# Mutating a nanobody against biotin carboxyl carrier protein

The target is the biotin carboxyl carrier protein of acetyl-CoA carboxylase from Eubacteriales.

Target sequence: MEFDKIVKLIHAVGESGLSEFSFEEGALKISMRGGEKQGKTVEFLPKAVEIKEEIKEKTAVITGKTVKSPLVGTFYAAPSPEAETFVKKGDTVKKGQVLGIVEAMKLMNEIESEYDGVVEDILIGNEDTVEYGQPLFVIA

Starting nanobody, numbered sequentially along the chain: QVQLVESGGGLVQAGGSLRLSCAASGFTISHGMPAWYRQAPGKEREWVAAITGSSGITKYADSVKGRFTISRDNAKNTVYLQMNSLKPEDTAVYYCYVRMGGEYWGQGTQVTVSA

Here is the predicted structure of the unmutated complex.
């Protein structure tokens, strides 16, 4: 018996108002007994919710302050593909220092650090597409 | 229509200097990423220098660091390359380049450095 069909059976029994249900097919036996909170299979849902929350929490493991993209566009780490990047992991930066460029609508928007500190991580690659509010740099 | 027109090339002796100019029309320099490239006879085109159009941050190829200076004048919509202490290996056609939604190239200007 497929797991999805078992879940559907549990919901049907809960909605039916029965206090007890049993089923037998060959070597397979299924028994269900209603409790004080019958009709809820929420125990299966909390696991799915926890997975979603855990995934979101992993993306929030960034411990430093972030510099985010102000618009949708294309990220450039240097003024030319062959040039040295504006900054590297481990560099000390000051508020107002250019970290990279986001091109949108044929305009080059220079992305400045909002913080004094050290570049802890660079979260985006050269010529990658970025979204509004996407973290680009971690300053610690 | 975007246009890039280079000038200032010519013949110079080793140790000499030249100043290249690139006049832009059809776009605003401060909105793009202007650069200079060069191509020597029989070689692939190589990047020389770049400058950000707004803040004026400059980067250079190792072969020209300390000798060449890229600059811009946003009021004149023009990019410059000051080339000092020229060497015969700097002989090439120099191209103005701008990235702004696409790639735009000038026609090139010949620089020849004699020994």
């Amino acid at each position: 018996m497929e797991f999805d069909k078992i879940v559907k059976l549990i919901h049907a029994v809960g909605e039916s108002g029965l206090s007890e249900f049993s089923f037998e097919e060959g070597a397979l036996k299924i028994s269900m007994r209603g409790g004080e909170k019958q009709g809820k299979t929420v125990e299966f849902l909390p696991k799915a919710v926890e997975i979603k929350e855990e995934i979101k929490e992993k993306t929030a493991v960034i411990t430093g302050k972030t510099v985010k993209s102000p618009l949708v566009g294309t990220f450039y780490a240097a003024p030319s593909p062959e040039a040295e990047t504006f900054v590297k992991k481990g560099d000390t930066v000051k508020k107002g220092q250019v970290l990279g460029i986001v091109e949108a609508m044929k305009l080059m928007n220079e992305i400045e650090s909002e913080y004094d500190g050290v570049v802890e991580d660079i979260l985006i690659g050269n010529e990658d597409t970025v979204e509004y509010g996407q973290p680009l740099f971690v300053i610690a | 229509q975007v246009q890039l027109v280079e000038s200032g090339g010519g013949l110079v002796q080793a140790g000499g200097s030249l100043r290249l100019s690139c006049a832009a029309s059809g776009f605003t320099i401060s909105h793009g990423m202007p650069a200079w490239y060069r191509q020597a006879p029989g070689k692939e085109r190589e990047w020389v220098a770049a400058i950000t159009g707004s803040s004026g941050i400059t980067k250079y190829a190792d072969s020209v660091k300390g000798r060449f200076t890229i600059s811009r004048d946003n009021a004149k919509n023009t990019v410059y390359l000051q080339m000092n202490s020229l060497k015969p290996e700097d002989t090439a056609v120099y191209y103005c380049y701008v990235r702004m939604g696409g790639e735009y190239w000038g026609q090139g200007t010949q620089v020849t450095v004699s020994a």

All structures and binding outcomes here are computational predictions, and none has been measured.

1. K59R, in CDR2 of the nanobody, has a positive predicted effect relative to the starting design. Lys59 only rests against the target's Pro79. Arg59 keeps that contact, extends to Ala83 and Glu84, and hydrogen-bonds to the backbone of Glu84, Thr85 and Phe86. Its broad guanidinium group probably suits this loop because it can engage several carbonyls at once. This candidate becomes the reference.

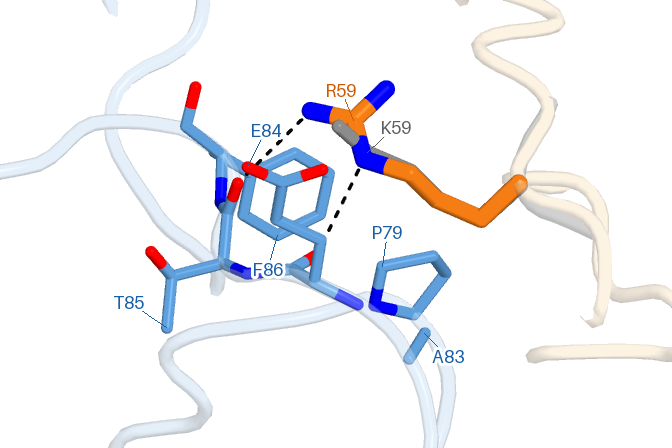
K59R beside target Pro79 and Ala83 to Phe86, with the old side chain gray, the new one orange and target residues blue. Dashes in these pictures mark polar contacts in a single prediction; some don't hold up in repeat predictions, and the text doesn't count them.

2. With R99H in CDR3, predicted affinity falls sharply. Arg99 lies against the target's Tyr76 and Met108, both on strands, whereas the histidine candidate cannot be placed reliably on the target. A short ring may be unable to cover the surface that arginine reaches.

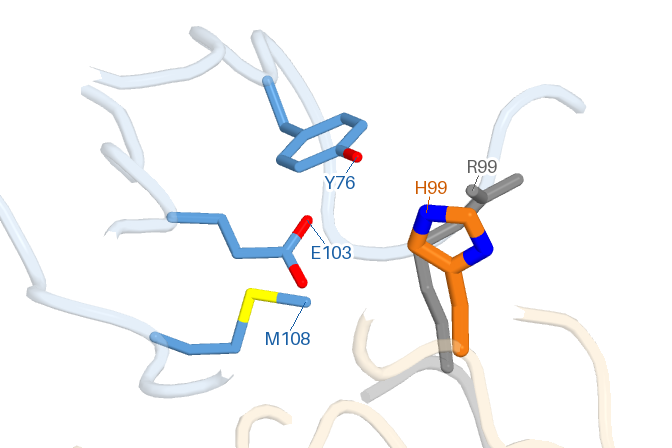
R99H laid onto the reference pose, near target Tyr76, Glu103 and Met108.

3. G53F puts an aromatic ring into CDR2, and the predicted effect is negative. Gly53 only grazes the target's Glu110, and the mutant has no dependable binding geometry. The loop may lack room for the ring, or may need glycine's backbone freedom.

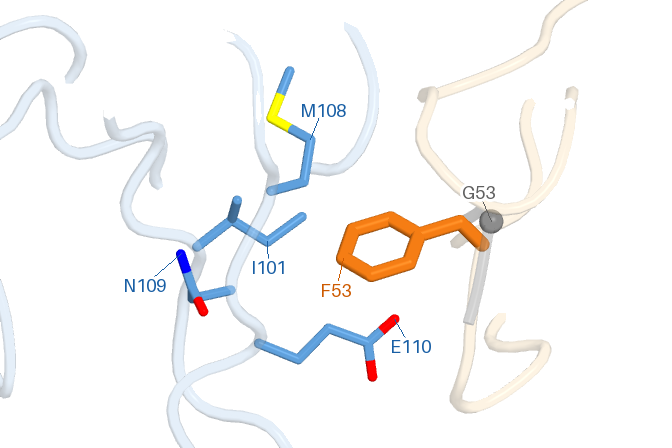
G53F with target Ile101, Met108, Asn109 and Glu110.

4. This candidate combines I57V in CDR2 with R99I in CDR3, and predicted affinity falls steeply. In the reference, Ile57 touches the target's Phe86 and Val98, while Arg99 covers Tyr76 and Met108. The new complex is too uncertain to read. Candidate 2 makes the loss of arginine the likelier cause, but the mutations are not separated here.

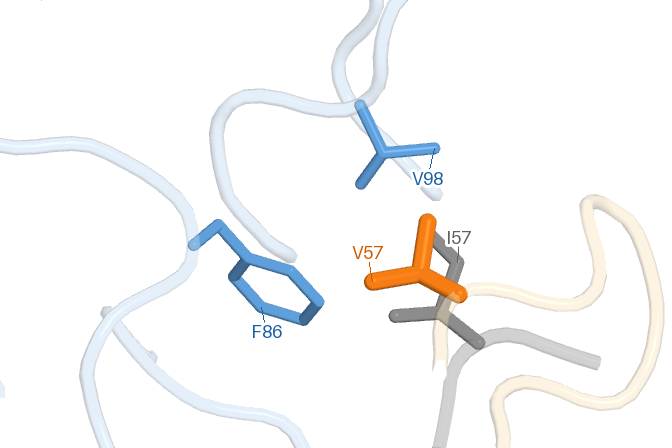
The I57V mutation next to target Phe86 and Val98.

5. M33Y, in CDR1, has a strongly negative predicted effect. Met33 fits among the target's Tyr76, Pro79, Ile101 and Met108, a largely hydrophobic patch. No convincing complex emerges with tyrosine, whose rigid ring and polar hydroxyl are plausibly hard to accommodate there.

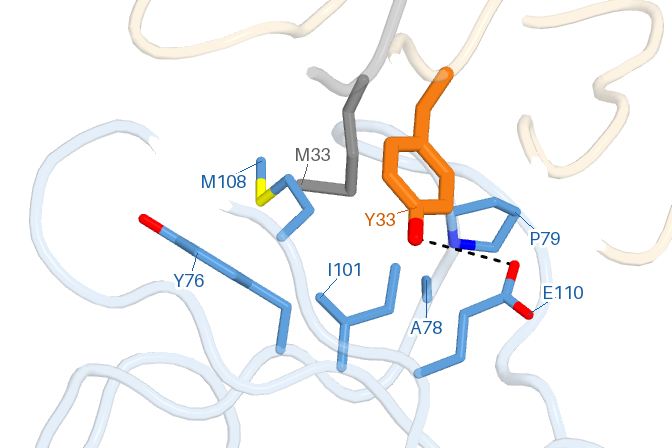
M33Y among target Tyr76, Pro79, Ile101 and Met108.

6. R99G removes the side chain from this CDR3 position, and predicted affinity falls a long way. Glycine has nothing to lay across the target's Tyr76 and Met108, and it may also loosen the loop. Both explanations are inferences, since the nanobody's placement becomes uncertain.

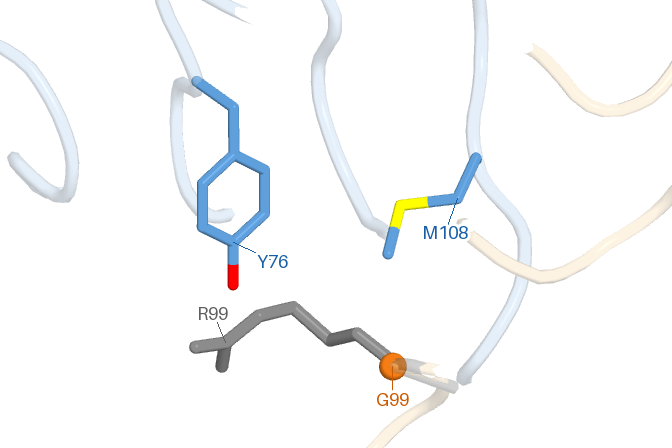
R99G superimposed on the reference pose, with target Tyr76 and Met108.

7. For G53H in CDR2, the predicted effect is negative. Glycine's glancing contact with target Glu110 gives way to a model with no trustworthy interface. A polar ring fares like the nonpolar one, which suggests a problem of size or backbone shape.

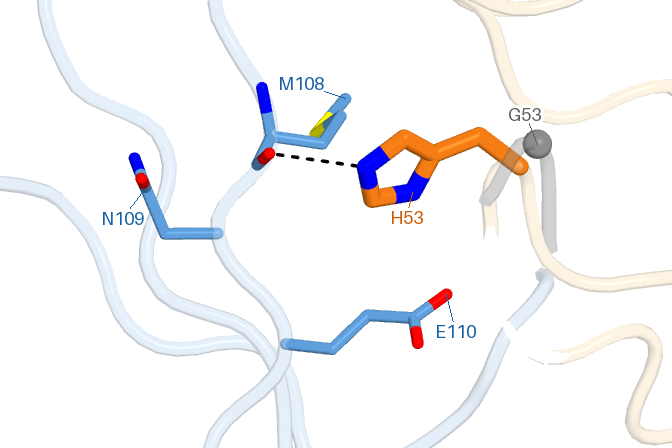
G53H alongside target Met108, Asn109 and Glu110.

8. G32Y, in CDR1, leaves predicted affinity essentially unchanged. Gly32 scarcely reaches the target's Met108, while Tyr32 leans on Leu107 and hydrogen-bonds to the backbone of Lys106. However, the nanobody's Met33 loses its contact with target Tyr76, so gain and loss may cancel. The reference keeps Gly32.

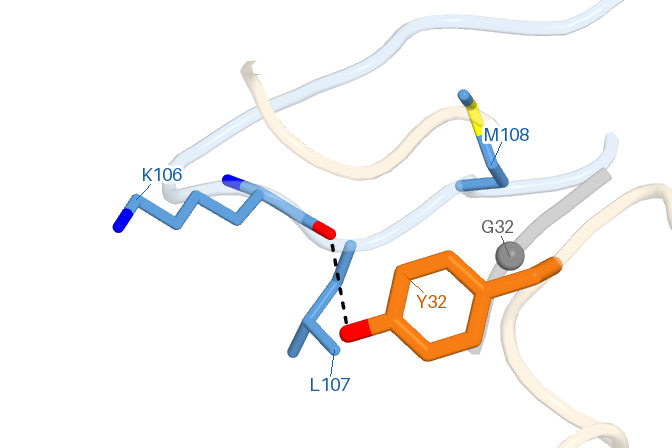
G32Y with target Lys106, Leu107 and Met108.

9. R99Q places a neutral amide in CDR3, with a strongly negative predicted effect. There is no reliable model of what replaces arginine's packing against target Tyr76 and Met108. Since even a fairly long polar side chain does not substitute, arginine's full reach, flat end or charge probably matters.

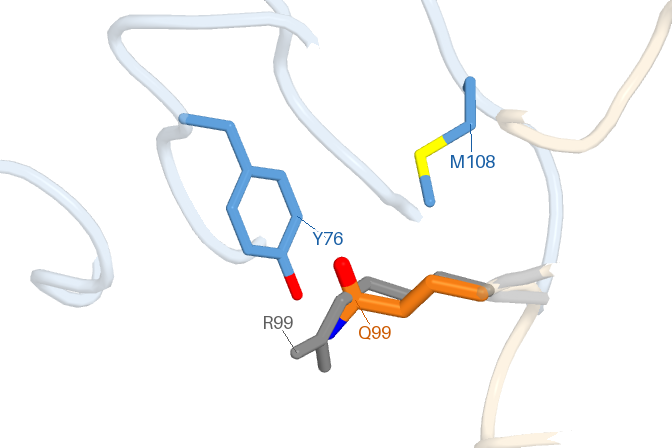
R99Q overlaid on the reference pose, beside target Tyr76 and Met108.

10. When R59W is made in CDR2, predicted affinity falls. Trp59 finds hydrophobic company in the target's Pro79, Phe86 and Val98, but gives up arginine's hydrogen bonds to the loop backbone. Contacts shift elsewhere too: nanobody Tyr97 and Arg99 reach target Pro81, while nanobody Tyr37 loses its hydrogen bond to Glu82 and Met33 leaves Tyr76. The added packing apparently does not repay these losses.

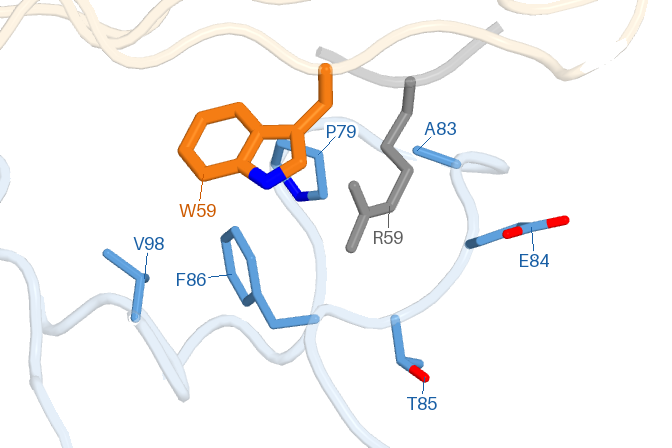
R59W with target Pro79, Ala83 to Phe86, and Val98.

11. With T52N in CDR2, predicted affinity falls sharply. Thr52 sits against the target's Phe86, and the asparagine candidate has no well-defined placement. Threonine's compact, branched shape and methyl group may suit this aromatic neighbour better than a polar amide does.

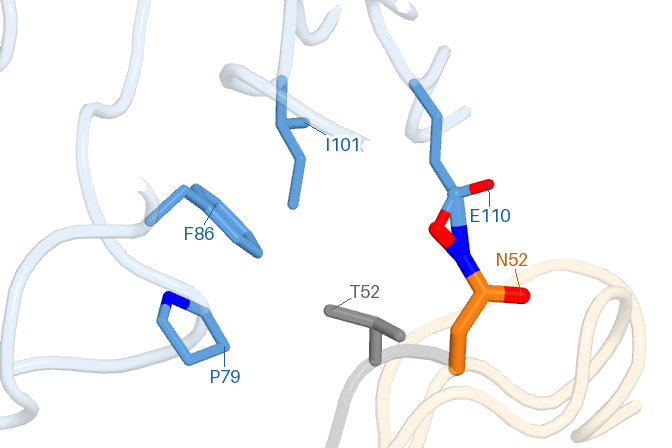
T52N near target Pro79, Phe86, Ile101 and Glu110.

12. S54R lengthens a CDR2 side chain, and predicted affinity rises. The backbone hydrogen bond from position 54 to target Glu110 survives, and arginine now also lies against that glutamate. A positive charge is likely welcome on this acidic strand, which also carries Glu112. The new reference contains K59R and S54R.

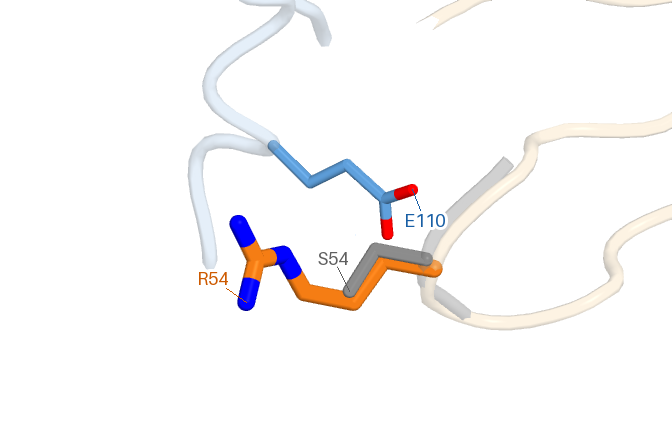
S54R beside target Glu110.

13. G32S in CDR1 and I57R in CDR2 together have a strongly negative predicted effect. Gly32 only brushes target Met108, whereas Ile57 covers the hydrophobic Phe86 and Val98. Putting a charge on that patch seems the likelier problem, but with paired mutations and no credible complex, the cause stays open.

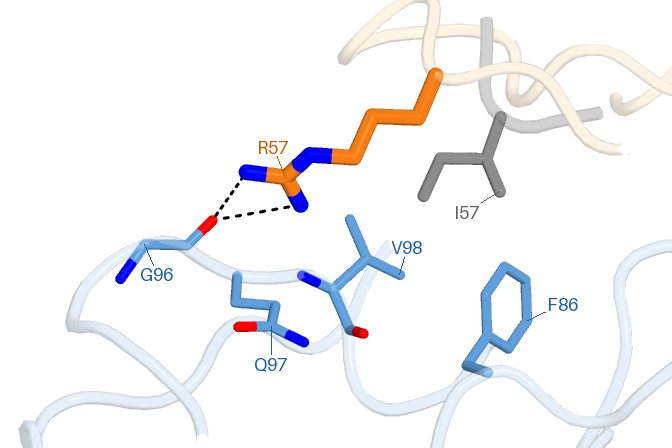
The I57R mutation with target Phe86, Gly96, Gln97 and Val98.

14. I57V in CDR2 is paired with M100G in CDR3, and the predicted effect is positive. Val57 retains isoleucine's contacts with target Phe86 and Val98, and position 100 remains marginal to Glu103, Lys106 and Met108. The differences appear elsewhere in the nanobody: Trp47 hydrogen-bonds to target Ser80, Thr52 meets Glu110, and the Gly53 backbone bonds to Glu110, although Met33 loses Tyr76. Smaller side chains may let the loops settle, but neither mutation can be credited alone. Both enter the reference.

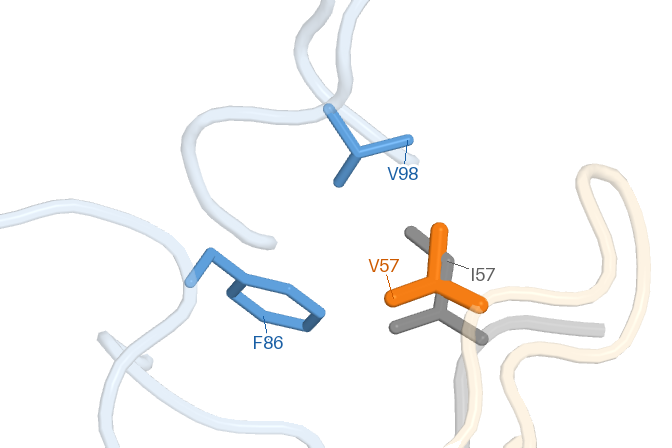
I57V shown against target Phe86 and Val98.

15. With S55G in CDR2, predicted affinity falls. Ser55 hydrogen-bonds to target Glu110 through both its backbone and its hydroxyl, and glycine keeps only the backbone interaction. The missing hydroxyl is the simplest explanation, though extra flexibility could contribute.

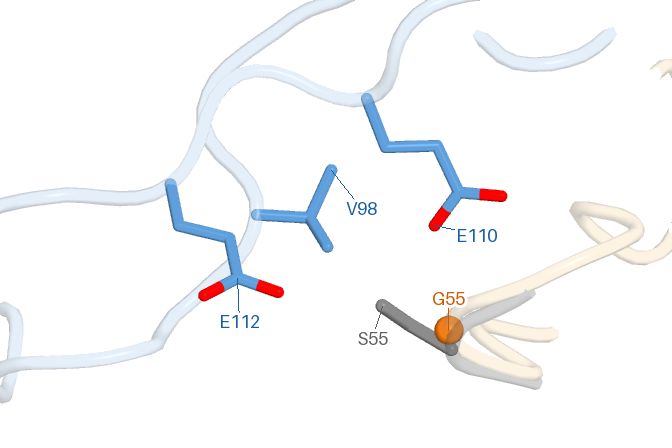
S55G near target Val98, Glu110 and Glu112.

16. S55K in CDR2 comes with G100W in CDR3, and predicted affinity falls steeply. Lys55 touches the target's Val98 and Glu110 and forms a salt bridge with Glu112. Trp100 rests on target Lys106 and bonds to its backbone. Against these gains, the Ser55 hydroxyl bond to Glu110 disappears, as does the bond from nanobody Trp47 to Ser80. The contacts alone do not explain so large a fall or show which mutation causes it.

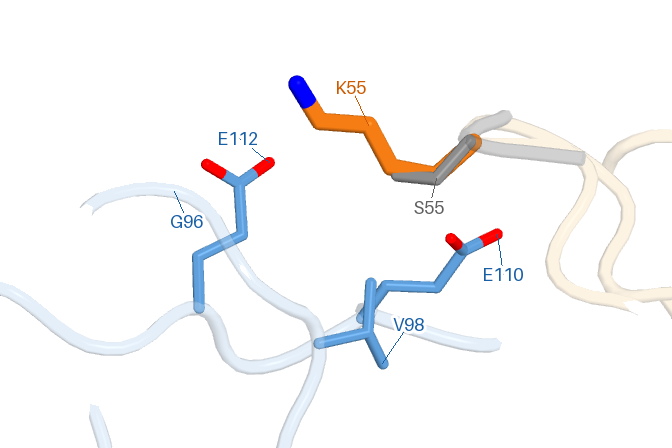
The S55K mutation with target Gly96, Val98, Glu110 and Glu112.

17. M33V shortens a CDR1 side chain, and predicted affinity rises. Val33 keeps the target's Pro79 and Met108 but no longer reaches Ile101 or Glu110, and nanobody Trp47 loses its hydrogen bond to Ser80. The gain is therefore not evident from the contacts. Taken with M33Y, it suggests a tight site where a compact hydrophobic residue fits with less strain. The mutation is kept.

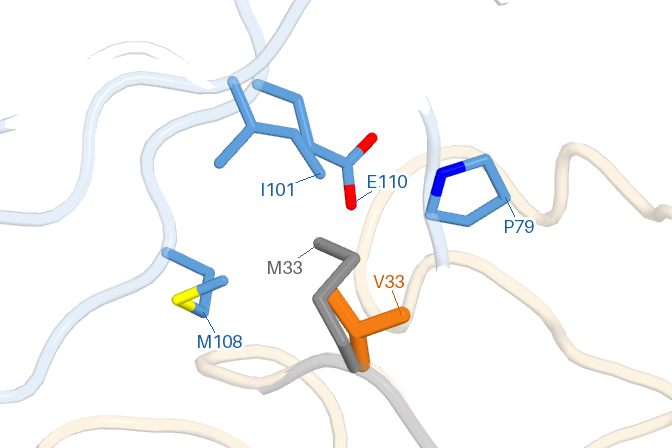
M33V among target Pro79, Ile101, Met108 and Glu110.

The best design is candidate 17, which carries M33V, S54R, I57V, K59R and M100G. Its predicted affinity is far above that of the starting nanobody, and its interface is modelled with confidence.

Final sequence: QVQLVESGGGLVQAGGSLRLSCAASGFTISHGVPAWYRQAPGKEREWVAAITGRSGVTRYADSVKGRFTISRDNAKNTVYLQMNSLKPEDTAVYYCYVRGGGEYWGQGTQVTVSA

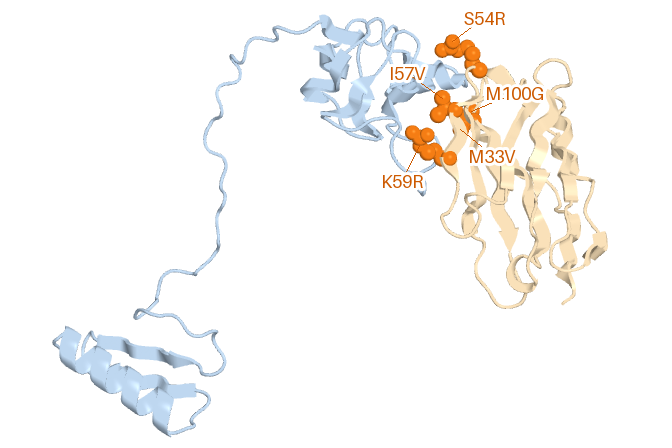
The whole final complex, with the target pale blue, the nanobody pale orange and side chains that differ from the start as orange spheres.

The predictions favor a binder whose CDR2 is closely fitted to the target's acidic strand. In the final model, Thr52, Gly53, Arg54 and Ser55 all hydrogen-bond to target Glu110, while Glu112 takes a salt bridge from Arg54 and a hydrogen bond from Ser55. The preferred pattern is threonine at 52, glycine at 53, a long basic side chain at 54 and a small hydroxyl at 55. Further along, a modest hydrophobic residue at 57 suits target Phe86 and Val98, and arginine at 59 suits the backbone of the Glu84 to Phe86 loop.

Around target Met108, the predictions favor a compact hydrophobic residue at binder position 33 and arginine at 99, which also covers target Tyr76. Glycine is sufficient at 100. The binder's His31, Tyr37, Trp47, Ala50 and Gly101 supply further modelled contacts, but their preferences are untested.

The changes to avoid, on these predictions, are rings at 33, 53 or 59, asparagine at 52, loss of the hydroxyl at 55 and replacement of Arg99. A charge at 57 and bulk at 100 are also suspect, although each appears only alongside another mutation. Throughout, a comfortable fit that preserves the CDR2 hydrogen bonds seems to matter more than simply adding contacts.